The target is a polymerase nucleotidyl transferase domain-containing protein.

Target sequence: MLNLHGSYSKNINLPFDPIKNFCTKWQVSELALFGSVLRDDFRPDSDIDLLVTFSPDADWSLFDHIQMQQELTTILQRKVDLVSKRAIARSQNQIRRQEILSTAQVIYPTNTYVK

Starting minibinder sequence: MELSEKEKAKIEFIREKKKEMEESFKQYQEENEKNGEKPPYSDEELLSLLTDKMIKEFKLIFL

Predicted structure:
């Protein structure tokens, strides 16, 4: 089913309202796709890689993180690997870090026209 | 023998994650005691999920 109000990734449907509700619940300031879901080599059994940035007030445990992954898996109907932007920033693999950060495709917040 | 800066960083990551895993396990146990219901994960399942998350993050940071 196509999302008539949002953007698409070429490989998955992005239901806007469930994603917005998720981001509100968990105090997410930015959610982005990265990895194989953005490429032509994405497979039917591939995980969806999501990059998350939280509001400064959020302080989530590892268990909370597992719950977030499960909720996103239900929303996207595909296994999600949720990675924080903080973890990417710590990466000592400079090439992969820069590739992820430069190619990530923001899906929340949606674009807002501002004058 | 002295550890390299990379080895020290890996050890600190492991210590950090061990503390975070222990805190998460405690949080889970406390929430389940309040409900009195059977938890959605066994202890083994939860440990496996937490361990998998730690391993993925380790690979991301160091490999």
């Amino acid at each position: 089913m196509l999302n008539l109000h949002g953007s698409y990734s070429k490989n998955i449907n992005l239901p806007f309202d469930p994603i917005k509700n998720f981001c509100t619940k968990w105090q997410v300031s930015e959610l982005a796709l990265f990895g194989s879901v953005l490429r032509d080599d994405f497979r039917p059994d591939s995980d969806i890689d999501l990059l998350v940035t939280f509001s400064p007030d959020a302080d989530w445990s590892l268990f909370d993180h597992i719950q977030m992954q499960q909720e996103l898996t239900t929303i996207l109907q595909r296994k999600v690997d949720l990675v924080s932007k903080r973890a990417i920033a710590r990466s000592q693999n400079q090439i992969r870090r820069q590739e992820i950060l430069s190619t990530a495709q923001v899906i929340y917040p949606t674009n807002t026209y501002v004058k | 023998m002295e550890l390299s800066e990379k080895e020290k960083a890996k050890i600190e990551f492991i210590r950090e994650k061990k503390k975070e895993m222990e805190e998460s396990f405690k949080q889970y146990q406390e929430e389940n005691e309040k409900n009195g219901e059977k938890p959605p994960y066994s202890d083994e399942e939860l440990l496996s999920l937490l361990t998998d998350k730690m391993i993925k993050e380790f690979k991301l940071i160091f490999l």

None of these binders has been made or tested, so every structure and outcome is a computed prediction.

The first step is Glu57→Lys, in the binder's second helix, where the glutamate rests against the target's Ala87. Predicted affinity after this change stands far below that of the parent sequence, meaning the best design so far, and Glu57 stays. The variant cannot be placed reliably on the target. One possible reason is that reversing the charge brings a positive side chain near the target's Arg90 and Arg96.

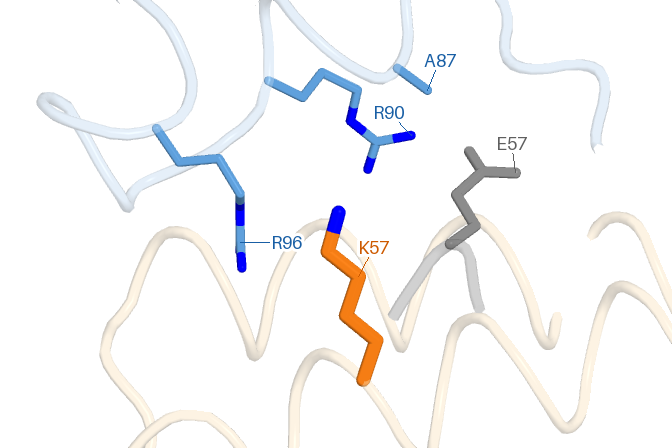
Glu57→Lys laid onto the earlier design's pose, with the old side chain gray, the new one orange, and target residues Ala87, Arg90 and Arg96 blue. Each close-up shows one of several predicted models, with close polar atoms joined by dashes; the text counts only contacts that most of the models share.

Lys53→Gln alters a second-helix residue that packs against and hydrogen-bonds to the target's His65. The lysine also forms a salt bridge with target Asp81 and a hydrogen bond to the backbone of target Leu82. The variant's predicted affinity increases, and it becomes the parent sequence. Glutamine keeps only the His65 interactions, so the contacts alone do not explain the gain. A neutral amide may be cheaper to withdraw from water than a charged amine.

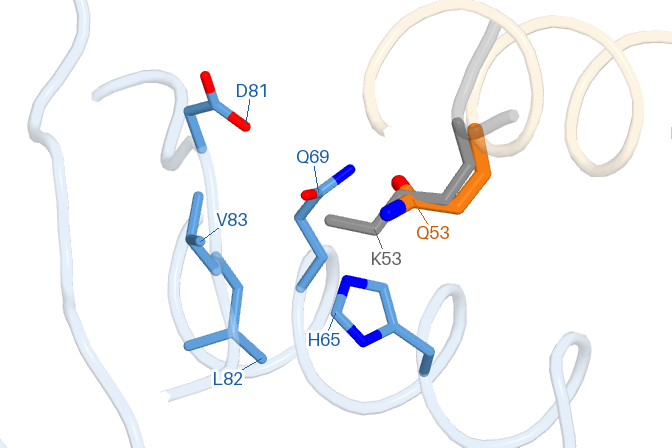
Lys53→Gln with target residues His65, Gln69, Asp81, Leu82 and Val83.

The next step pairs Leu50→Tyr with Leu63→Gly. Binder Leu50, in the second helix, lies against the target's Leu62 and Ile66, while the binder's terminal Leu63 only grazes target Asn93. Against the parent sequence, the pair is predicted to make a far poorer binder and is dropped. No dependable bound arrangement emerges. Tyrosine may be too bulky or polar for this hydrophobic patch, though the glycine could also contribute.

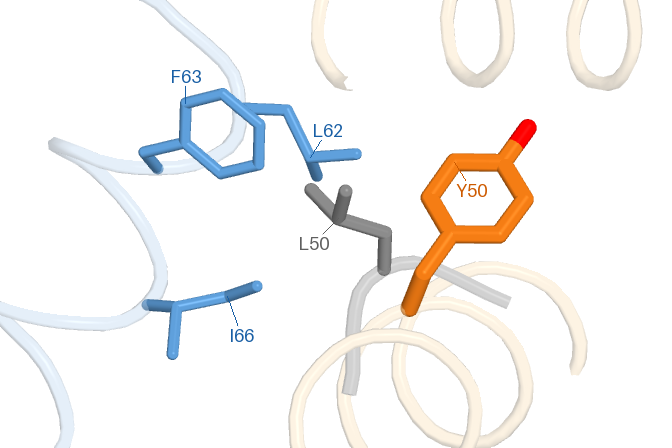
Leu50→Tyr with target residues Leu62, Phe63 and Ile66.

Leu46→Val and Ile61→Asp change opposite ends of the second helix. Leu46 touches the target's Phe63, while Ile61 leans on target Arg90 and shares a backbone hydrogen bond with target Gln92. The prediction flags a large drop in affinity, and neither change is kept. The model finds no convincing way to seat this variant. Valine may fall short of the ring, or aspartate may be a poor packing partner, but the two effects cannot be separated.

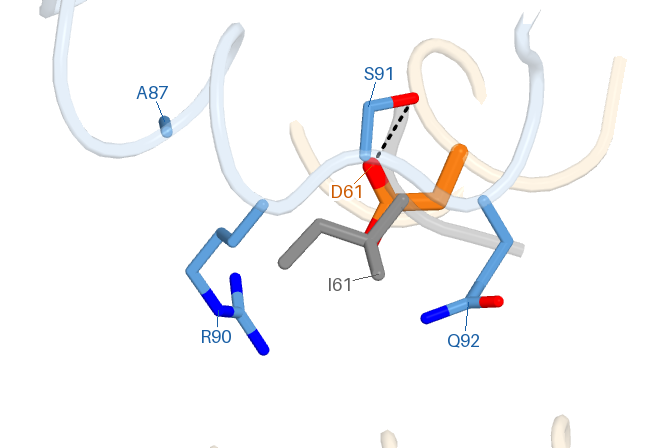
Ile61→Asp with target residues Ala87, Arg90, Ser91 and Gln92.

Tyr28→His is in the binder's first helix, where the tyrosine packs against the target's Phe63. Predicted affinity after the change stands above that of the parent sequence, so His28 is carried forward with Gln53. Histidine touches the same phenylalanine. Its smaller ring may fit more comfortably, although no new contact accounts for the improvement.

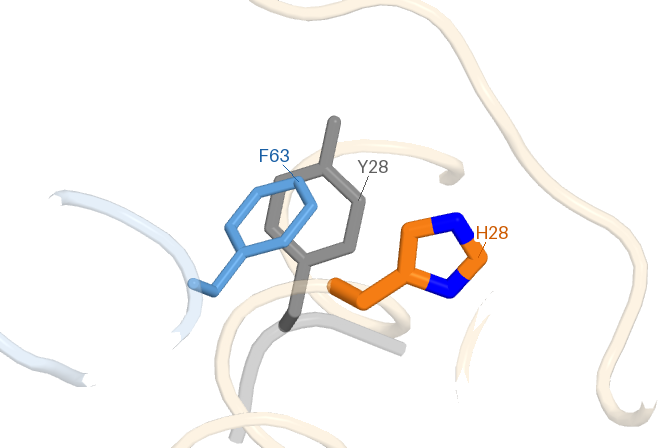
Tyr28→His beside target residue Phe63.

Leu60→Ile changes a residue late in the second helix that sits on the target's Ala87 and Ile88, with its backbone hydrogen-bonded to target Ser91 and Arg96. The variant's computed affinity is maintained, and the parent sequence stays, as it does after any tie. Isoleucine preserves these interactions and also reaches target Val83. Either hydrophobic shape appears to fill the site adequately.

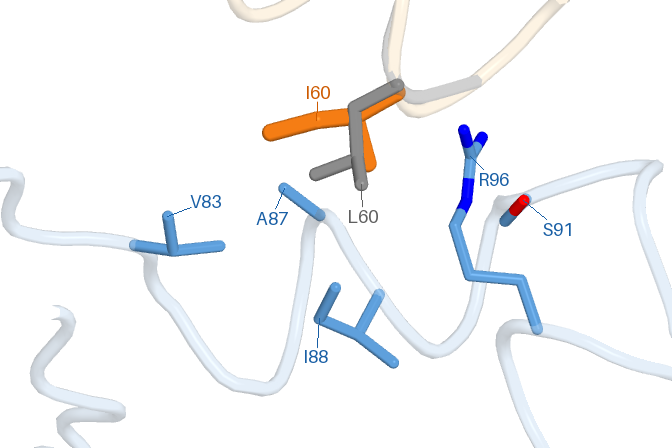
Leu60→Ile among target residues Val83, Ala87, Ile88, Ser91 and Arg96.

Tyr41→Trp enlarges a ring in the loop between the binder's helices, where it contacts the target's Phe63. Against the parent sequence, binding is predicted to be essentially unchanged, so Tyr41 remains. Tryptophan touches both Phe63 and Ile66 of the target. Binder Glu20, Gln53 and Lys56 gain packing on target Leu62, Ile66 and Asp81, respectively, but binder Leu50 loses its contact with Ile66. The larger ring seems to redistribute packing without improving it.

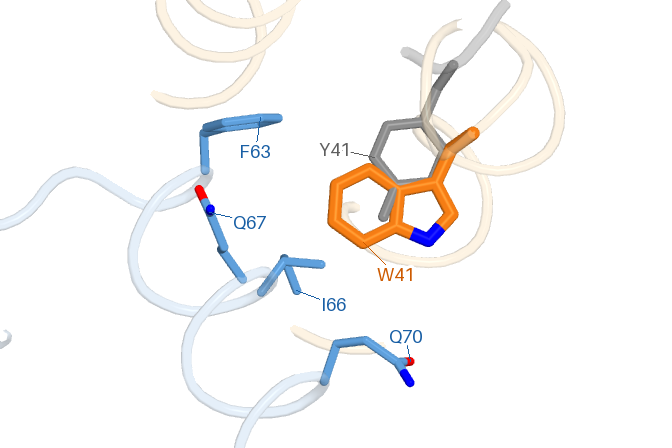
Tyr41→Trp with target residues Phe63, Ile66, Gln67 and Gln70.

Leu60→Asp returns to the binder leucine that covers the target's Ala87 and Ile88. The prediction registers a steep fall in affinity, and leucine is retained. The binder shifts on the target, and aspartate touches target Val83, keeps the backbone bond to target Ser91 and forms a salt bridge with target Arg96. The original packing and the backbone bond to Arg96 are gone. A new charge pair apparently cannot repay the loss of a hydrophobic anchor.

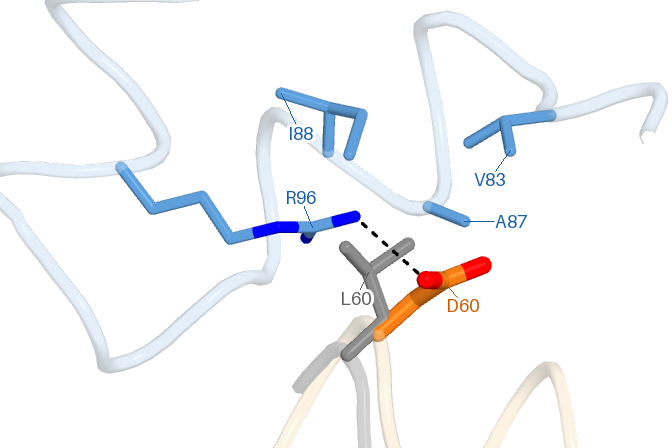
Leu60→Asp with target residues Val83, Ala87, Ile88 and Arg96.

Ile61→Gln replaces the neighboring binder residue, which lies along the target's Arg90 and bonds backbone to backbone with target Gln92. Predicted affinity stands level with that of the parent sequence, and Ile61 stays. Glutamine makes both interactions too. Its methylene groups can probably supply the packing, while the hydrogen bond needs no particular side chain.

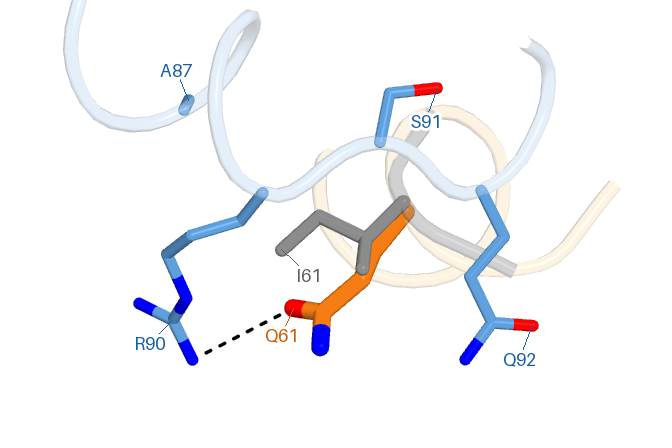
Ile61→Gln with target residues Ala87, Arg90, Ser91 and Gln92.

Leu63→Ile alters the binder's last residue, which only brushes the target's Asn93 and Arg96. The variant's modelled affinity holds steady, and the change is not adopted. Isoleucine makes the same glancing contacts, probably too slight for a difference in branching to matter.

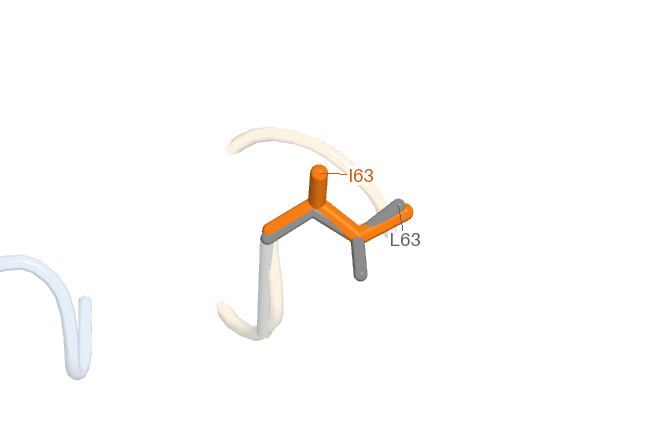
Leu63→Ile on the binder, with no target residue close enough to draw.

Lys38→Trp changes a binder loop residue that has no lasting contact with the target. Against the parent sequence, it is predicted to give a poorer binder and is discarded. Tryptophan finds no steady partner either, while binder Lys17 now lies near the similarly charged Arg90 of the target. That repulsion, or an altered loop shape, could explain how a change outside the interface carries a cost.

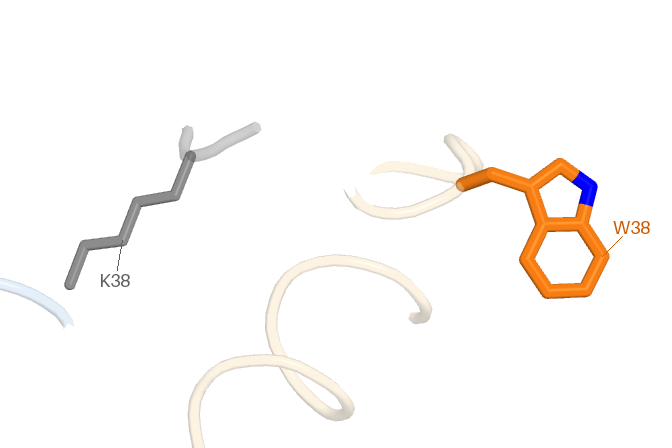
Lys38→Trp, with the old binder laid onto the new pose and no target residue close enough to draw.

Leu49→Lys puts a charge at a second-helix position that touches the target's Ile66. The affinity prediction comes back flat, leaving Leu49 in place. Lysine still packs against Ile66, presumably using its long hydrocarbon stem while its charged tip stays in water.

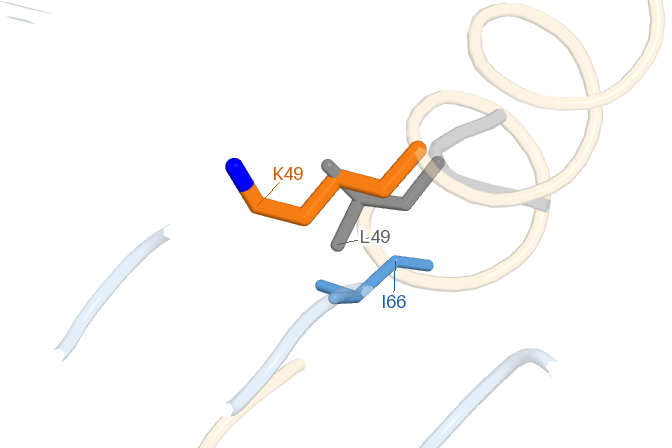
Leu49→Lys beside target residue Ile66.

Gln27→Asp and Lys59→Asp come together. In the first helix, Gln27 hydrogen-bonds to the target's Ser61 and Asp64 and rests on its Phe63. In the second, Lys59 bonds through its backbone to target Arg96. Predicted affinity stands below that of the parent sequence, and both changes are dropped. Asp59 keeps the backbone bond, but Asp27 loses steady contact, and binder Ser24 stops packing against Phe63. Position 27 is the likelier cause, since aspartate is shorter and shares the charge of target Asp64, though this step does not isolate it.

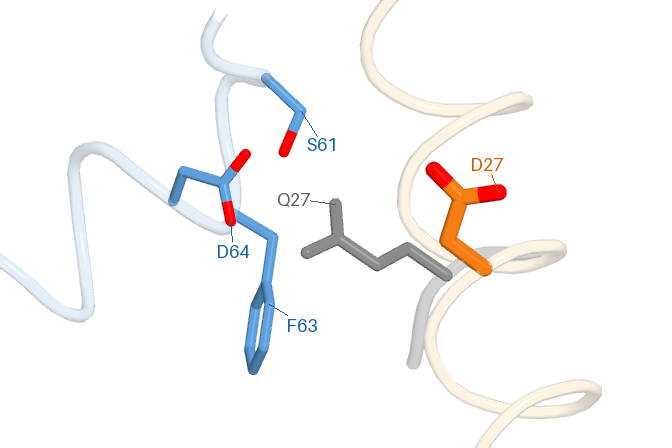
Gln27→Asp with target residues Ser61, Phe63 and Asp64.

Gln27→His changes that same glutamine, alongside Lys56→Asn at a second-helix residue that forms a salt bridge with the target's Asp81. The variant's predicted affinity decreases, so the parent sequence is kept. Neither new side chain holds a consistent contact. Histidine may be unable to match glutamine's hydrogen-bonding geometry, and asparagine lacks lysine's reach and charge. Either loss could be responsible.

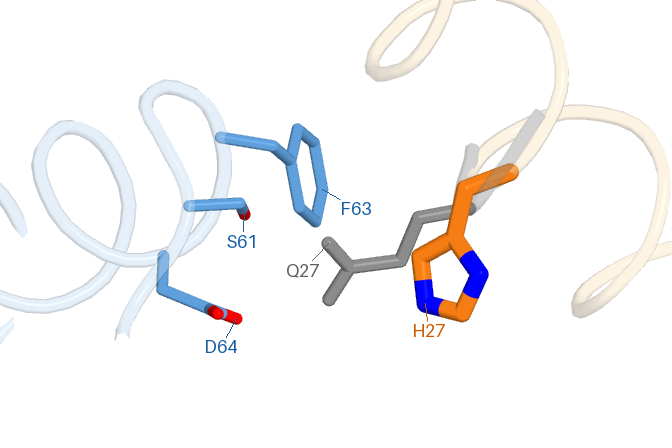
Gln27→His with target residues Ser61, Phe63 and Asp64.

Glu20→His and Ser24→Trp lie a turn apart on the first helix. Glu20 skims the target's Leu62, while Ser24 sits against target Phe63 and hydrogen-bonds to its backbone. Against the parent sequence, the pair is predicted to leave a much poorer binder and is set aside. No trustworthy bound structure results. Tryptophan probably cannot fit where serine approaches the target's backbone so closely, although the histidine may share the blame.

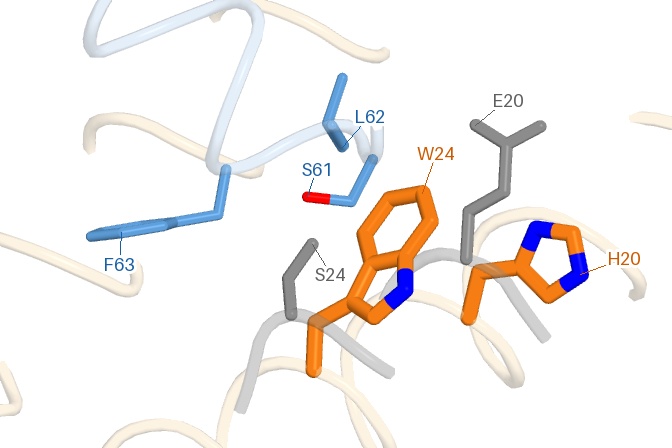
Ser24→Trp and Glu20→His with target residues Ser61, Leu62 and Phe63.

Another step combines Glu16→Asp with Leu46→Ile. Glu16, in the first helix, forms a salt bridge with the target's Arg90, and Leu46, in the second, contacts target Phe63. The prediction signals higher affinity, and both changes join the parent sequence. Asp16 has no steady target contact, whereas Ile46 touches both Phe63 and Ile66 of the target. Binder Ser24, Glu31 and Tyr41 also gain packing on target Leu62, Phe63 and Ile66, respectively. A closer fit around this patch plausibly outweighs the lost salt bridge, but neither change can be credited alone.

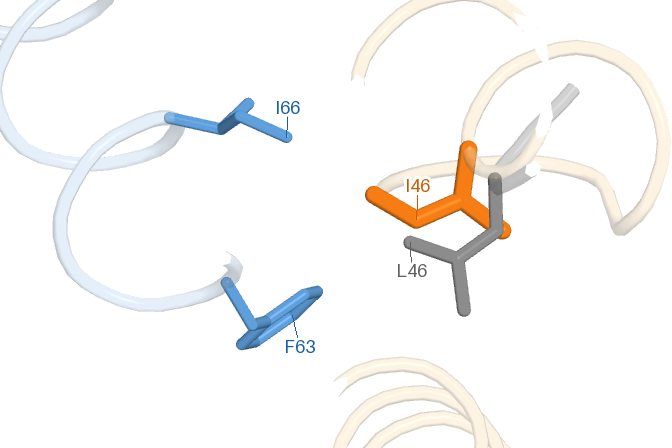
Leu46→Ile with target residues Phe63 and Ile66.

Leu63→Asn places a polar residue at the binder's end, where leucine lightly touches the target's Asn93 and Arg96. Expected affinity stands level with that of the parent sequence, which is retained. Asparagine is just as loosely engaged, suggesting that a hydrophobic side chain contributes little here.

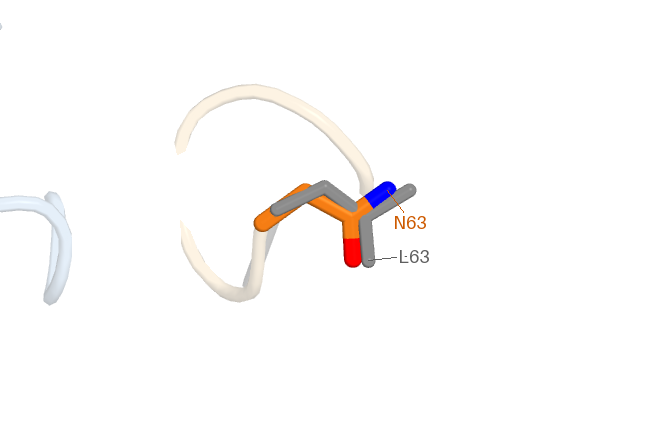
Leu63→Asn on the binder, with no target residue near enough to show.

Ser42→Thr and Leu50→Met alter a binder loop residue without steady target contact and the leucine lying on the target's Leu62 and Ile66. The variant's predicted affinity is maintained, and neither change is carried forward. Thr42 stays unengaged, and Met50 keeps both of leucine's partners. Binder Met21 gains contact with target Leu62, and binder Tyr41 with target Gln67. Flexible, nonpolar methionine seems a workable substitute, though the added contacts bring no evident benefit.

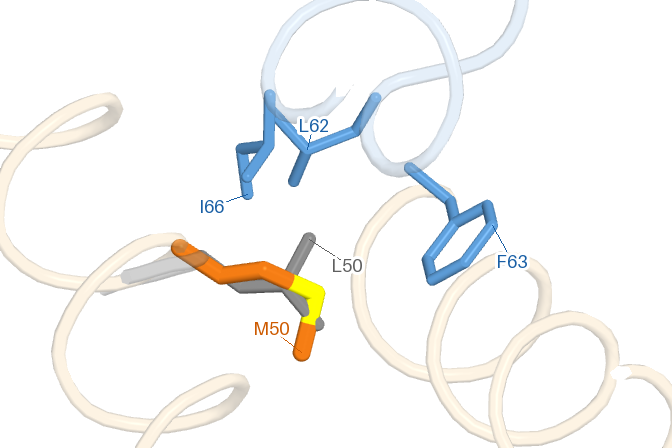
Leu50→Met with target residues Leu62, Phe63 and Ile66.

Phe62→Gln changes the end of the binder's second helix, where the ring lies against the target's Gln92. The prediction marks a large loss of affinity, and Phe62 stays. The variant has no reliable placement on the target. The broad ring may help seat this end of the binder, although its modest contact does not fully explain so large an effect.

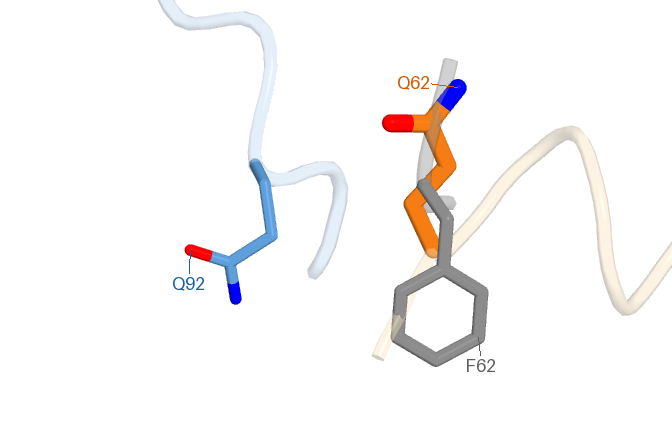
Phe62→Gln beside target residue Gln92.

The best design overall carries Glu16→Asp, Tyr28→His, Leu46→Ile and Lys53→Gln. It is predicted to bind far better than the starting design, and its interface is modelled with confidence.

Final sequence: MELSEKEKAKIEFIRDKKKEMEESFKQHQEENEKNGEKPPYSDEEILSLLTDQMIKEFKLIFL

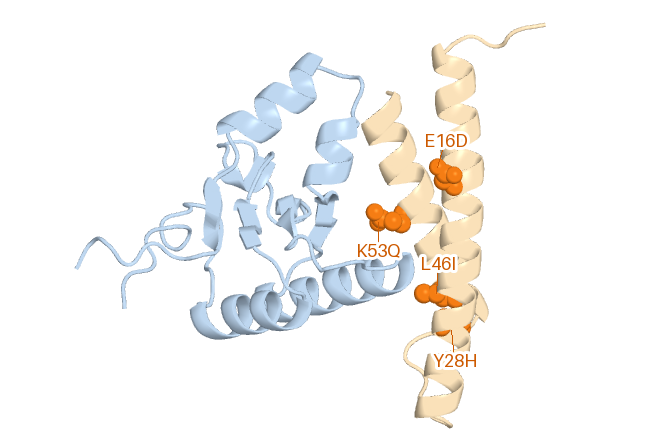
The whole final complex, with the target pale blue, the binder pale orange and the side chains that differ from the start as orange spheres.

The predictions favor a binder that fits closely around the target's hydrophobic Leu62, Phe63 and Ile66. On the binder, that means histidine at 28, an aromatic ring at 41, isoleucine at 46 (seen only together with Asp16) and leucine or methionine at 50. Polar binder residues border this patch. A small Ser24 bonds to the target's backbone, Gln27 reaches target Ser61 and Asp64, a neutral Gln53 meets target His65, and Lys56 pairs with target Asp81.

At the binder's far end, the predictions favor leucine or isoleucine at 60 and phenylalanine at 62, with the backbone of residues 59 to 61 placed to hydrogen-bond with the target's Ser91, Gln92 and Arg96. There is more freedom at binder positions 49, 61 and 63, which accept lysine, glutamine and asparagine, respectively.

The single changes to avoid are lysine at 57, aspartate at 60, glutamine at 62 and tryptophan at 38. Bulky rings at 24 or 50, replacements for Gln27 and aspartate at 61 are also suspect, although that evidence comes only from paired changes. Overall, the predictions appear to reward well-fitted packing and preserved hydrogen bonds more than added bulk or extra salt bridges.